# Shaping a nanobody against an N-acetyltransferase domain-containing protein

The target is an N-acetyltransferase domain-containing protein from Pseudomonadota.

Target sequence: MSDIERHVSDTKGRYVLTRDGVEAELTYSIMSPQRIIADHTGVPDALRGSGAGRELVERLVADARAEGVTIIALCPFVRAQASRHPEWADVFS

Starting nanobody, numbered sequentially along the chain: EVQLVESGGGLVQAGESLRLSCAASGSTSSINIAGWYRQPPGKQREGVAAINREGSTYYAESVKGRFAISKANAKNTVYLQMNSLRPEDTAVYYCKVRLGGDDYWGQGTQVTVSS

A model of the two together, with the target as the first chain:
């Protein structure tokens, strides 16, 4: 089970995955209470190929479902993940 | 200090076009993400369009095909080209830019579309 922290402010949010002392992140901008933009995914070279980026998107999707929020995938990585997972269509627009 | 200067709003007839500009000054950072929001009369503010550092864009369904967001990185300026305007596009339009990890909002510019 991944240990991912979520940090939210008035206009933005950030998911942080820490593995072996190395941080990967996914950030988003808040467009409305029902709509966010996934704008950046940062996976350091030390975590490439480990699934860290996918785990971050999975957590984003889970939270969006629970909160009734739609995700706009501006981040190229998140867009690619969304296209590979048609079962997430309910949270992406 | 960082300042956002919005321009390009006004009164137009349905079917016409306007181009909004939002210029950020007072920062050496480039725009990370920028967007346009609007608040129609008596309604909540809604996101209209956004563009990230790499140039990827988002549009609300109500404006897809009619509005185009763009940026000029050298000028730290974001634009919204609004074509085929409709009365329901009437709103105060705000830009928001993320510079150096911080979000900044413009003062708002009125766009009014008459039939």

All structures and binding changes here come from a computer model that rates predicted interfaces, and none is measured.

## 1. Glu54Asp + Asp103Glu

The binder's Glu54, in CDR2, has no lasting contact, and Asp103, in CDR3, only grazes target Thr11 and Lys12. What happens when one acid shortens and the other lengthens?

Prediction: The candidate is expected to be a much stronger binder and becomes the parent. Asp54 forms a salt bridge with target Arg79, and Glu103 hydrogen-bonds to target Thr11. The binder's Asn52 and Lys96 gain hydrogen bonds to the target's Asp39 backbone and Ser29, respectively. Better-placed polar groups probably help, though neither replacement can be credited alone.

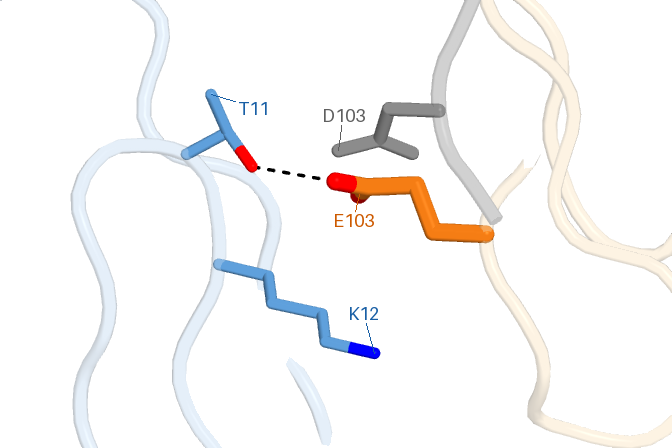
Asp103Glu beside target Thr11 and Lys12, with the old side chain gray, the new one orange and target residues blue. These views use one predicted model apiece and draw its polar contacts as dashes; the text counts only contacts that most of the models share.

## 2. Ile33Val + Glu103Gln

Ile33, in CDR1, rests against target Asp39, while Glu103 bonds to target Thr11. How does the binder take one carbon and one charge fewer?

Prediction: It underperforms badly in silico, and the parent stays. The model cannot place it reliably, so lost packing and lost charge remain only possible causes.

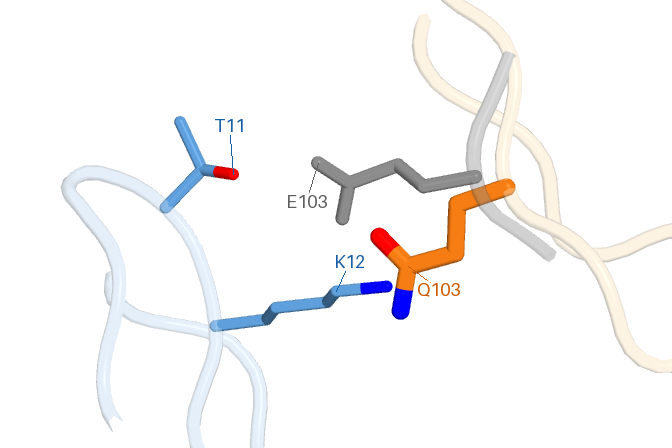
Glu103Gln near target Thr11 and Lys12, overlaid on the parent's pose.

## 3. Arg98Phe + Glu103His

In CDR3, Arg98 lies against the target's Lys12, hydrogen-bonds to its Thr27 and Ser29, and forms a salt bridge with its Asp39. Glu103 bonds to target Thr11. Can rings stand in for both?

Prediction: This candidate is far inferior by the score and is dropped. Its docking is uncertain, but phenylalanine can supply none of arginine's polar bonds, a plausible cost.

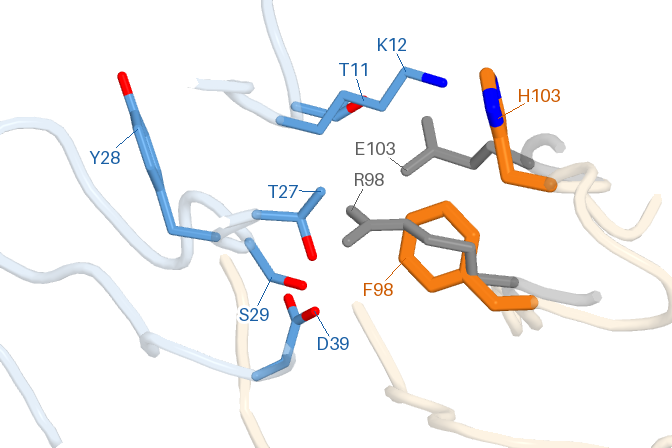
Arg98Phe + Glu103His with target Thr11, Lys12, Thr27, Ser29 and Asp39, overlaid on the parent's pose.

## 4. Asn52Gly + Asp54Glu

In CDR2, Asn52 nestles against target Asp39 and Leu74 and hydrogen-bonds to both backbones. Asp54 pairs with target Arg79. What follows from removing one side chain and extending the other?

Prediction: A much weaker binder is expected, so the parent stands. Glu54 keeps the salt bridge, but Gly52 only skims target Leu74, and hydrogen bonds to target Thr11, Ser29 and Ile30 disappear elsewhere. Losing asparagine's grip on the backbone is the likelier cause.

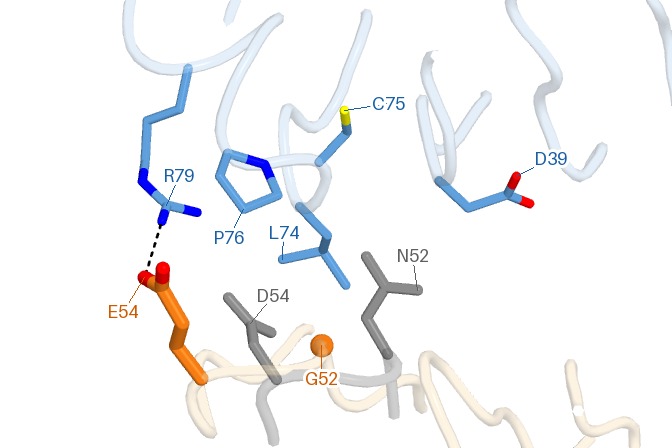
Asn52Gly + Asp54Glu among target Asp39, Leu74, Cys75, Pro76 and Arg79.

## 5. Asn32His + Glu103Asp

Asn32, in CDR1, brushes target Asp39 and His40, and Glu103 bonds to target Thr11. What do an imidazole ring and a shorter acid bring?

Prediction: The candidate outperforms the parent in silico by a wide margin and takes its place. Asp103 keeps the bond to target Thr11, and the backbone of the binder's Gly101 gains one to target Lys12. Yet His32 has no lasting contact, and the binder's Arg98 sits close to that like-charged lysine. The salt bridge to target Arg79 goes, as do the bonds from Lys96 to target Ser29 and from Arg98 to target Thr27. These contacts do not readily explain the gain.

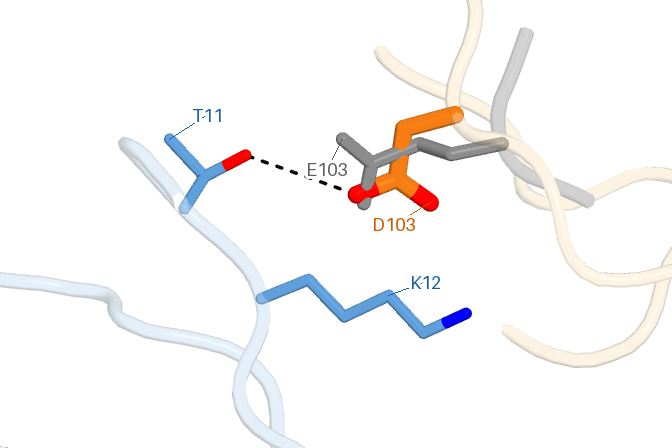
Glu103Asp beside target Thr11 and Lys12.

## 6. Asp54Ser + Gly101Thr

Asp54 now only grazes target Leu74 and Pro76, while Gly101 bonds through its backbone to target Lys12. How do two hydroxyl side chains fare?

Prediction: By the score they are markedly inferior, and neither is kept. No dependable complex emerges. Threonine may restrict a CDR3 shape that glycine allows.

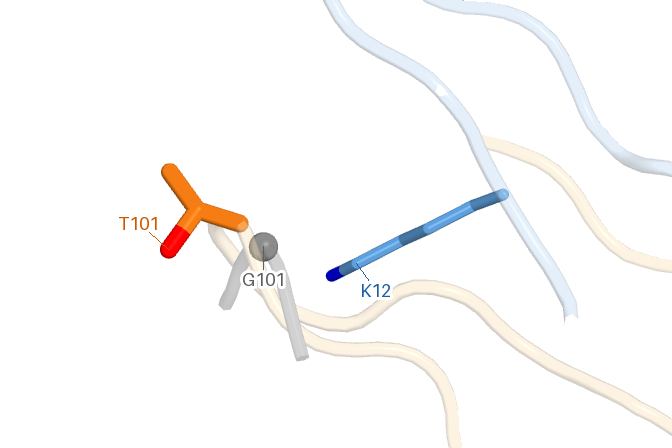
Gly101Thr near target Lys12.

## 7. Ser56Arg + Lys96Ser

Ser56, in CDR2, lightly touches target Leu74 and Arg79. Lys96, in CDR3, hydrogen-bonds to target Thr11. What if the positive charge changes loops?

Prediction: The result is expected to be a far weaker binder and is set aside. Arg56 presses against target Leu74 and Arg79, bringing like charges together, and Ser96 bonds to target Lys12. The binder's Tyr37 and Asn52 lose their bonds to the backbones of target Ile30 and Asp39. Repulsion and those losses may outweigh the added packing.

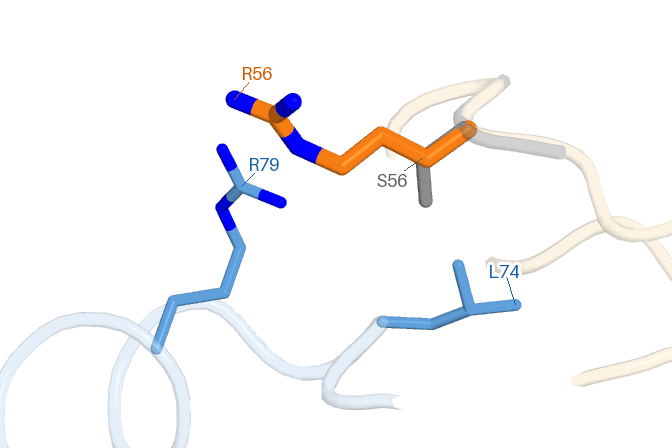
Ser56Arg beside target Leu74 and Arg79.

## 8. Thr57Ile + Tyr58Ala

In CDR2, Thr57 skims target Leu74, while Tyr58 covers target Met31, Arg35, Ile37 and Ile72. What comes of adding hydrocarbon at one position and trimming its neighbor?

Prediction: In silico the candidate underperforms heavily, leaving the parent in place. Ile57 still only skims target Leu74, and Ala58 retains just the two isoleucines. The binder's Tyr37 also loses its packing against target Met31. Uncovering this largely hydrophobic patch probably hurts.

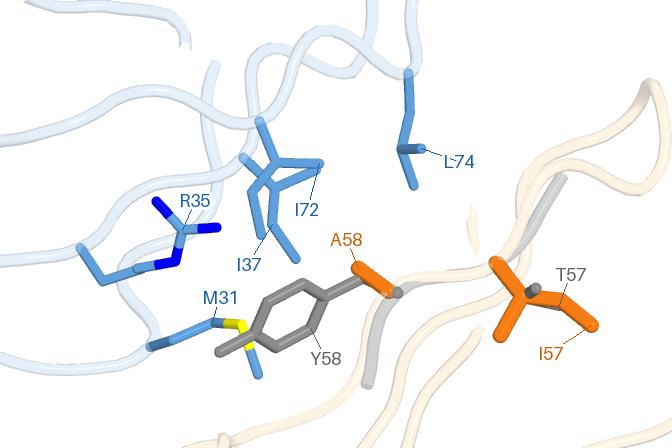
Thr57Ile + Tyr58Ala with target Met31, Arg35, Ile37, Ile72 and Leu74.

## 9. Ala50Val + Ser56Leu

Ala50, in CDR2, makes faint contact with target Met31 and Ile37, as Ser56 does with target Leu74 and Arg79. How do larger hydrophobic residues suit these spots?

Prediction: We expect a much weaker binder, and the parent remains. Val50 fits against target Met31, Ile37 and Leu74, while Leu56 stays peripheral. Although the binder's Asp103 gains a salt bridge with target Lys12, its Tyr37 and Asn52 lose their bonds to the target backbone. Extra bulk may push those partners apart.

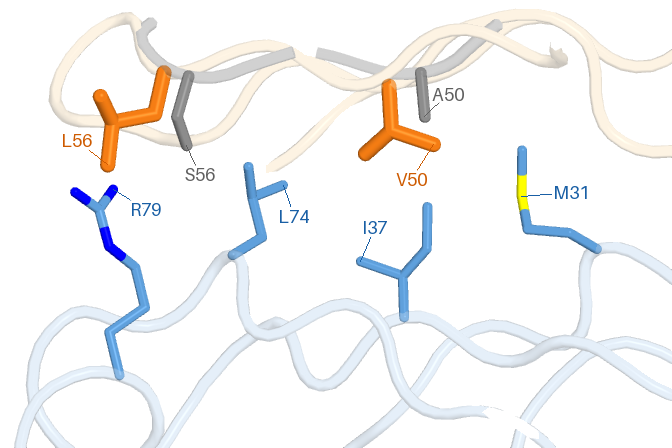
Ala50Val + Ser56Leu with target Met31, Ile37, Leu74 and Arg79.

## 10. Tyr58Gln + Gly101Ala

Tyr58 covers the target's Met31 patch, and Gly101 bonds to target Lys12. What do an amide and a methyl group do here?

Prediction: The candidate is greatly inferior by the score and is discarded. Its placement is unresolved. Glutamine lacks the ring's broad face, and alanine may constrain the loop.

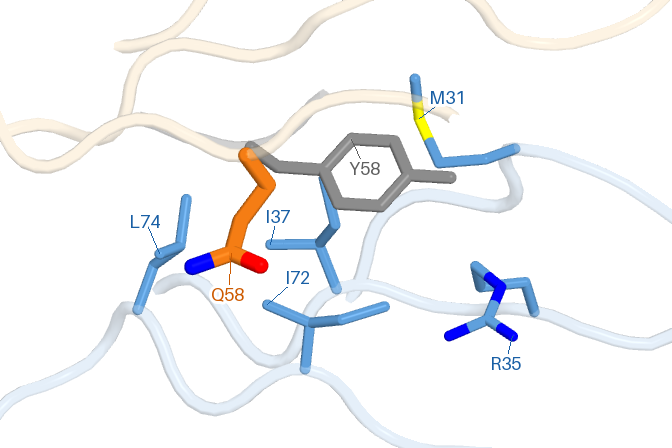
Tyr58Gln with target Met31, Arg35, Ile37, Ile72 and Leu74, overlaid on the parent's pose.

## 11. Arg98Phe + Gly101Gln

Arg98 engages target Lys12, Ser29 and Asp39, and Gly101 bonds to the same lysine. How does CDR3 respond to replacing both?

Prediction: It yields a candidate that underperforms severely in silico and is not kept. The binder docks differently, with Phe98 against target Pro76 and Arg79 and Gln101 making no consistent contact. The original polar bonds probably help set the orientation.

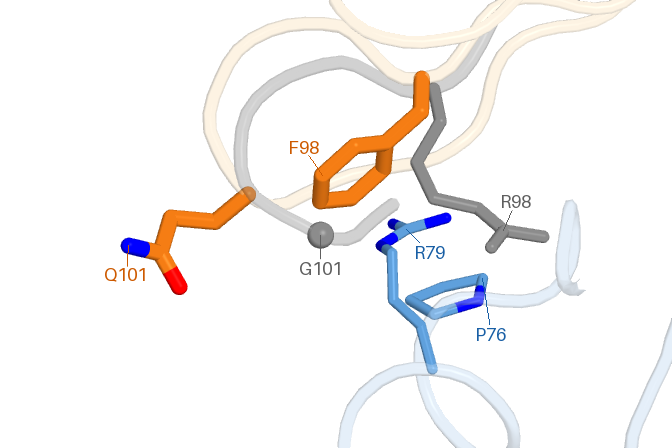
Arg98Phe + Gly101Gln with target Pro76 and Arg79, the parent overlaid on the new pose.

## 12. Tyr58Arg + Asp103Asn

Tyr58's contacts include target Arg35, and Asp103 bonds to target Thr11. What does a more positive binder achieve?

Prediction: A far weaker binder is expected, and the parent carries on. With no trustworthy docking, repulsion between Arg58 and target Arg35 is only a guess.

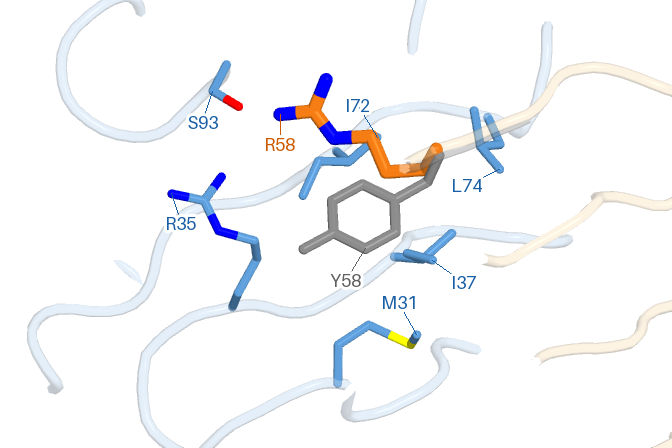
Tyr58Arg with target Met31, Arg35, Ile37 and Ile72, overlaid on the parent's pose.

## 13. Tyr58Ile + Lys96Tyr

Tyr58 meets target Ile37 and Ile72, among others, and Lys96 bonds to target Thr11. Can the tyrosine move from CDR2 to CDR3?

Prediction: The score rates this candidate far inferior, so it is dropped. The model finds no convincing arrangement. Isoleucine is hydrophobic but may not span the patch, and Tyr96 could also disturb the fit.

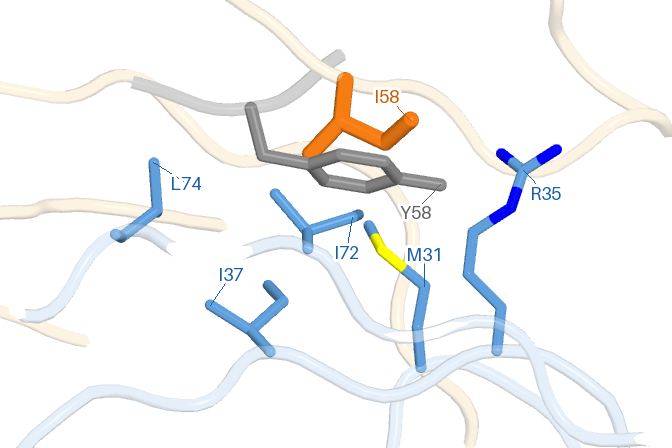
Tyr58Ile with target Met31, Arg35, Ile37, Ile72 and Leu74.

## 14. Asp54Trp + Tyr58Arg

Asp54 sits at the edge of target Leu74 and Pro76, and Tyr58 covers the target's Met31 patch. What if CDR2 carries its ring at position 54?

Prediction: The pair underperforms sharply in silico, and the parent holds. Docking is again unreliable. Arg58 has now lost with two different partners, which casts suspicion on it.

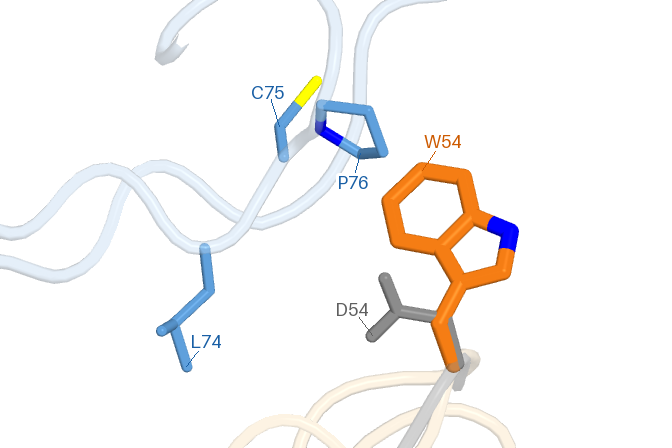
Asp54Trp near target Leu74, Cys75 and Pro76, overlaid on the parent's pose.

## 15. Asp54Lys + Tyr58Phe

Asp54 grazes target Leu74 and Pro76, and Tyr58 lies across the target's Met31 patch. What is the effect of reversing a charge and removing a hydroxyl?

Prediction: This is expected to be a much weaker binder and is not adopted. No credible complex appears. Lys54 might repel target Arg79, or the hydroxyl might matter, and the two cannot be separated.

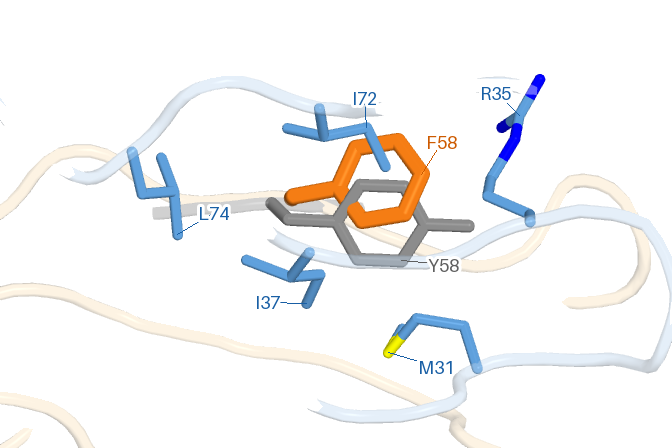
Tyr58Phe with target Met31, Arg35, Ile37, Ile72 and Leu74.

## 16. Ile33Gln + Asp103Phe

Ile33 rests against target Asp39, and Asp103 bonds to target Thr11. What happens when the nonpolar position turns polar and the polar one nonpolar?

Prediction: The parent stays, as the candidate is far inferior by the score. The binder takes another orientation, with Gln33 on target Leu74 and Phe103 on target Leu74, Cys75 and Pro76. The ring may prefer that hydrophobic surface to the polar loop around target Thr11.

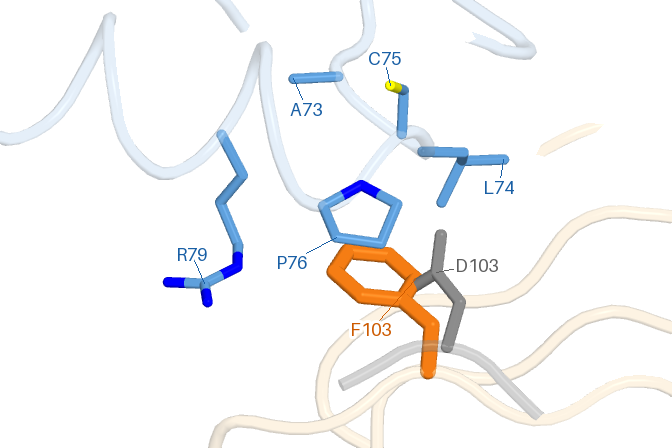
Asp103Phe with target Ala73, Leu74, Cys75, Pro76 and Arg79, the parent overlaid on the new pose.

## 17. Asn52Met + Tyr58Asp

Asn52 bonds to the backbone of target Asp39 and touches target Leu74, while Tyr58 reaches target Arg35 and its hydrophobic neighbors. How do a thioether and an acid compare?

Prediction: They underperform by a large margin in silico and are left behind. The binding geometry is uncertain. Methionine cannot replace the amide's hydrogen bond, and aspartate likely suits a mostly nonpolar patch poorly.

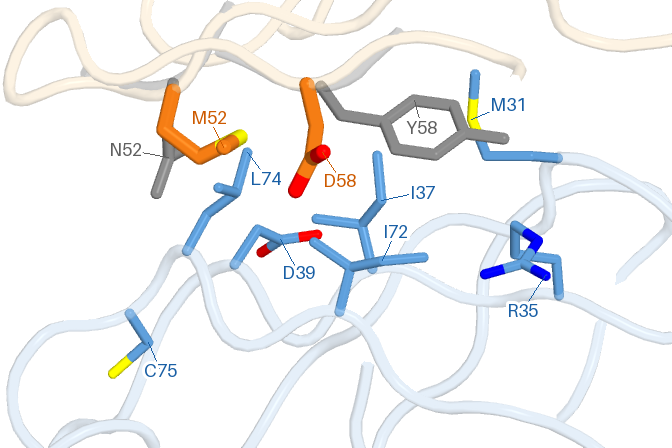
Asn52Met + Tyr58Asp with target Met31, Arg35, Ile37, Asp39, Ile72 and Leu74, overlaid on the parent's pose.

## 18. Asp54Asn + Tyr58Trp

Asp54 brushes target Leu74 and Pro76, and Tyr58 covers the target's Met31 patch. What about a neutral amide and a larger ring?

Prediction: Expect a far weaker binder, with the parent unchanged. The model settles on no reliable placement. Tryptophan may be too large, though the lost charge could also contribute.

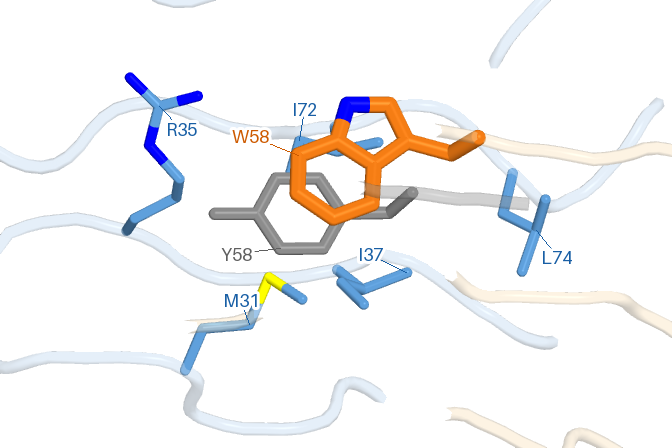
Tyr58Trp with target Met31, Arg35, Ile37, Ile72 and Leu74.

## 19. Ala50Leu + Tyr58Gly

Ala50 skims target Met31 and Ile37, both of which Tyr58 also contacts. Can bulk shift from position 58 to position 50?

Prediction: By the score the candidate is much inferior, and it is not kept. Leu50 lies against both target residues, but Gly58 only grazes target Ile37, Ile72 and Leu74. The binder's Glu61 gains a salt bridge with target Arg35, while its Asn52 loses target Asp39 and its Tyr37 loses target Met31. Leucine apparently cannot substitute for the ring.

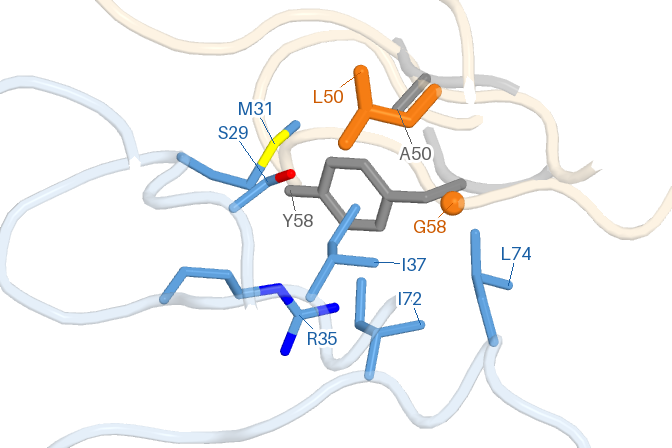
Ala50Leu + Tyr58Gly with target Ser29, Met31, Arg35, Ile37, Ile72 and Leu74.

## What this target wants

Candidate 5 is the best design and is expected to be a much stronger binder than the start. It differs by Asn32His + Glu54Asp, since position 103 has returned to aspartate.

Final sequence: EVQLVESGGGLVQAGESLRLSCAASGSTSSIHIAGWYRQPPGKQREGVAAINRDGSTYYAESVKGRFAISKANAKNTVYLQMNSLRPEDTAVYYCKVRLGGDDYWGQGTQVTVSS

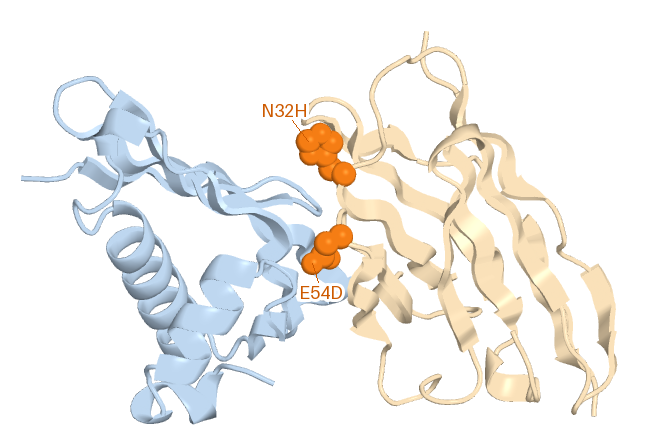
The final complex, with the target pale blue, the binder pale orange and side chains that differ from the start as orange spheres.

Replacements always come in pairs, so preferences at single positions are inferences.

The predictions favor tyrosine at binder position 58, spanning the target's strand residues Met31, Arg35, Ile37 and Ile72. Every candidate that replaces it loses, even with another aromatic. Nearby, the framework's Tyr37 and Gly47 bond to the backbones of target Ile30 and Met31. Around target Asp39, the model favors Ile33 for packing, Asn52 for a backbone hydrogen bond, and Arg98 for a salt bridge plus a bond to target Ser29.

At the target's Thr11 and Lys12, it favors Lys96, flexible Gly101 and an acid at 103, with the framework's Trp105 resting against the threonine. His32 and Asp54 belong to the best design, though neither makes a firm contact there.

The predictions argue against enlarging Ala50 or Ser56, placing positive charge near target Arg79, and trading CDR3's polar contacts for rings. Added packing does not pay in any candidate that gives up hydrogen bonds to the target's backbone.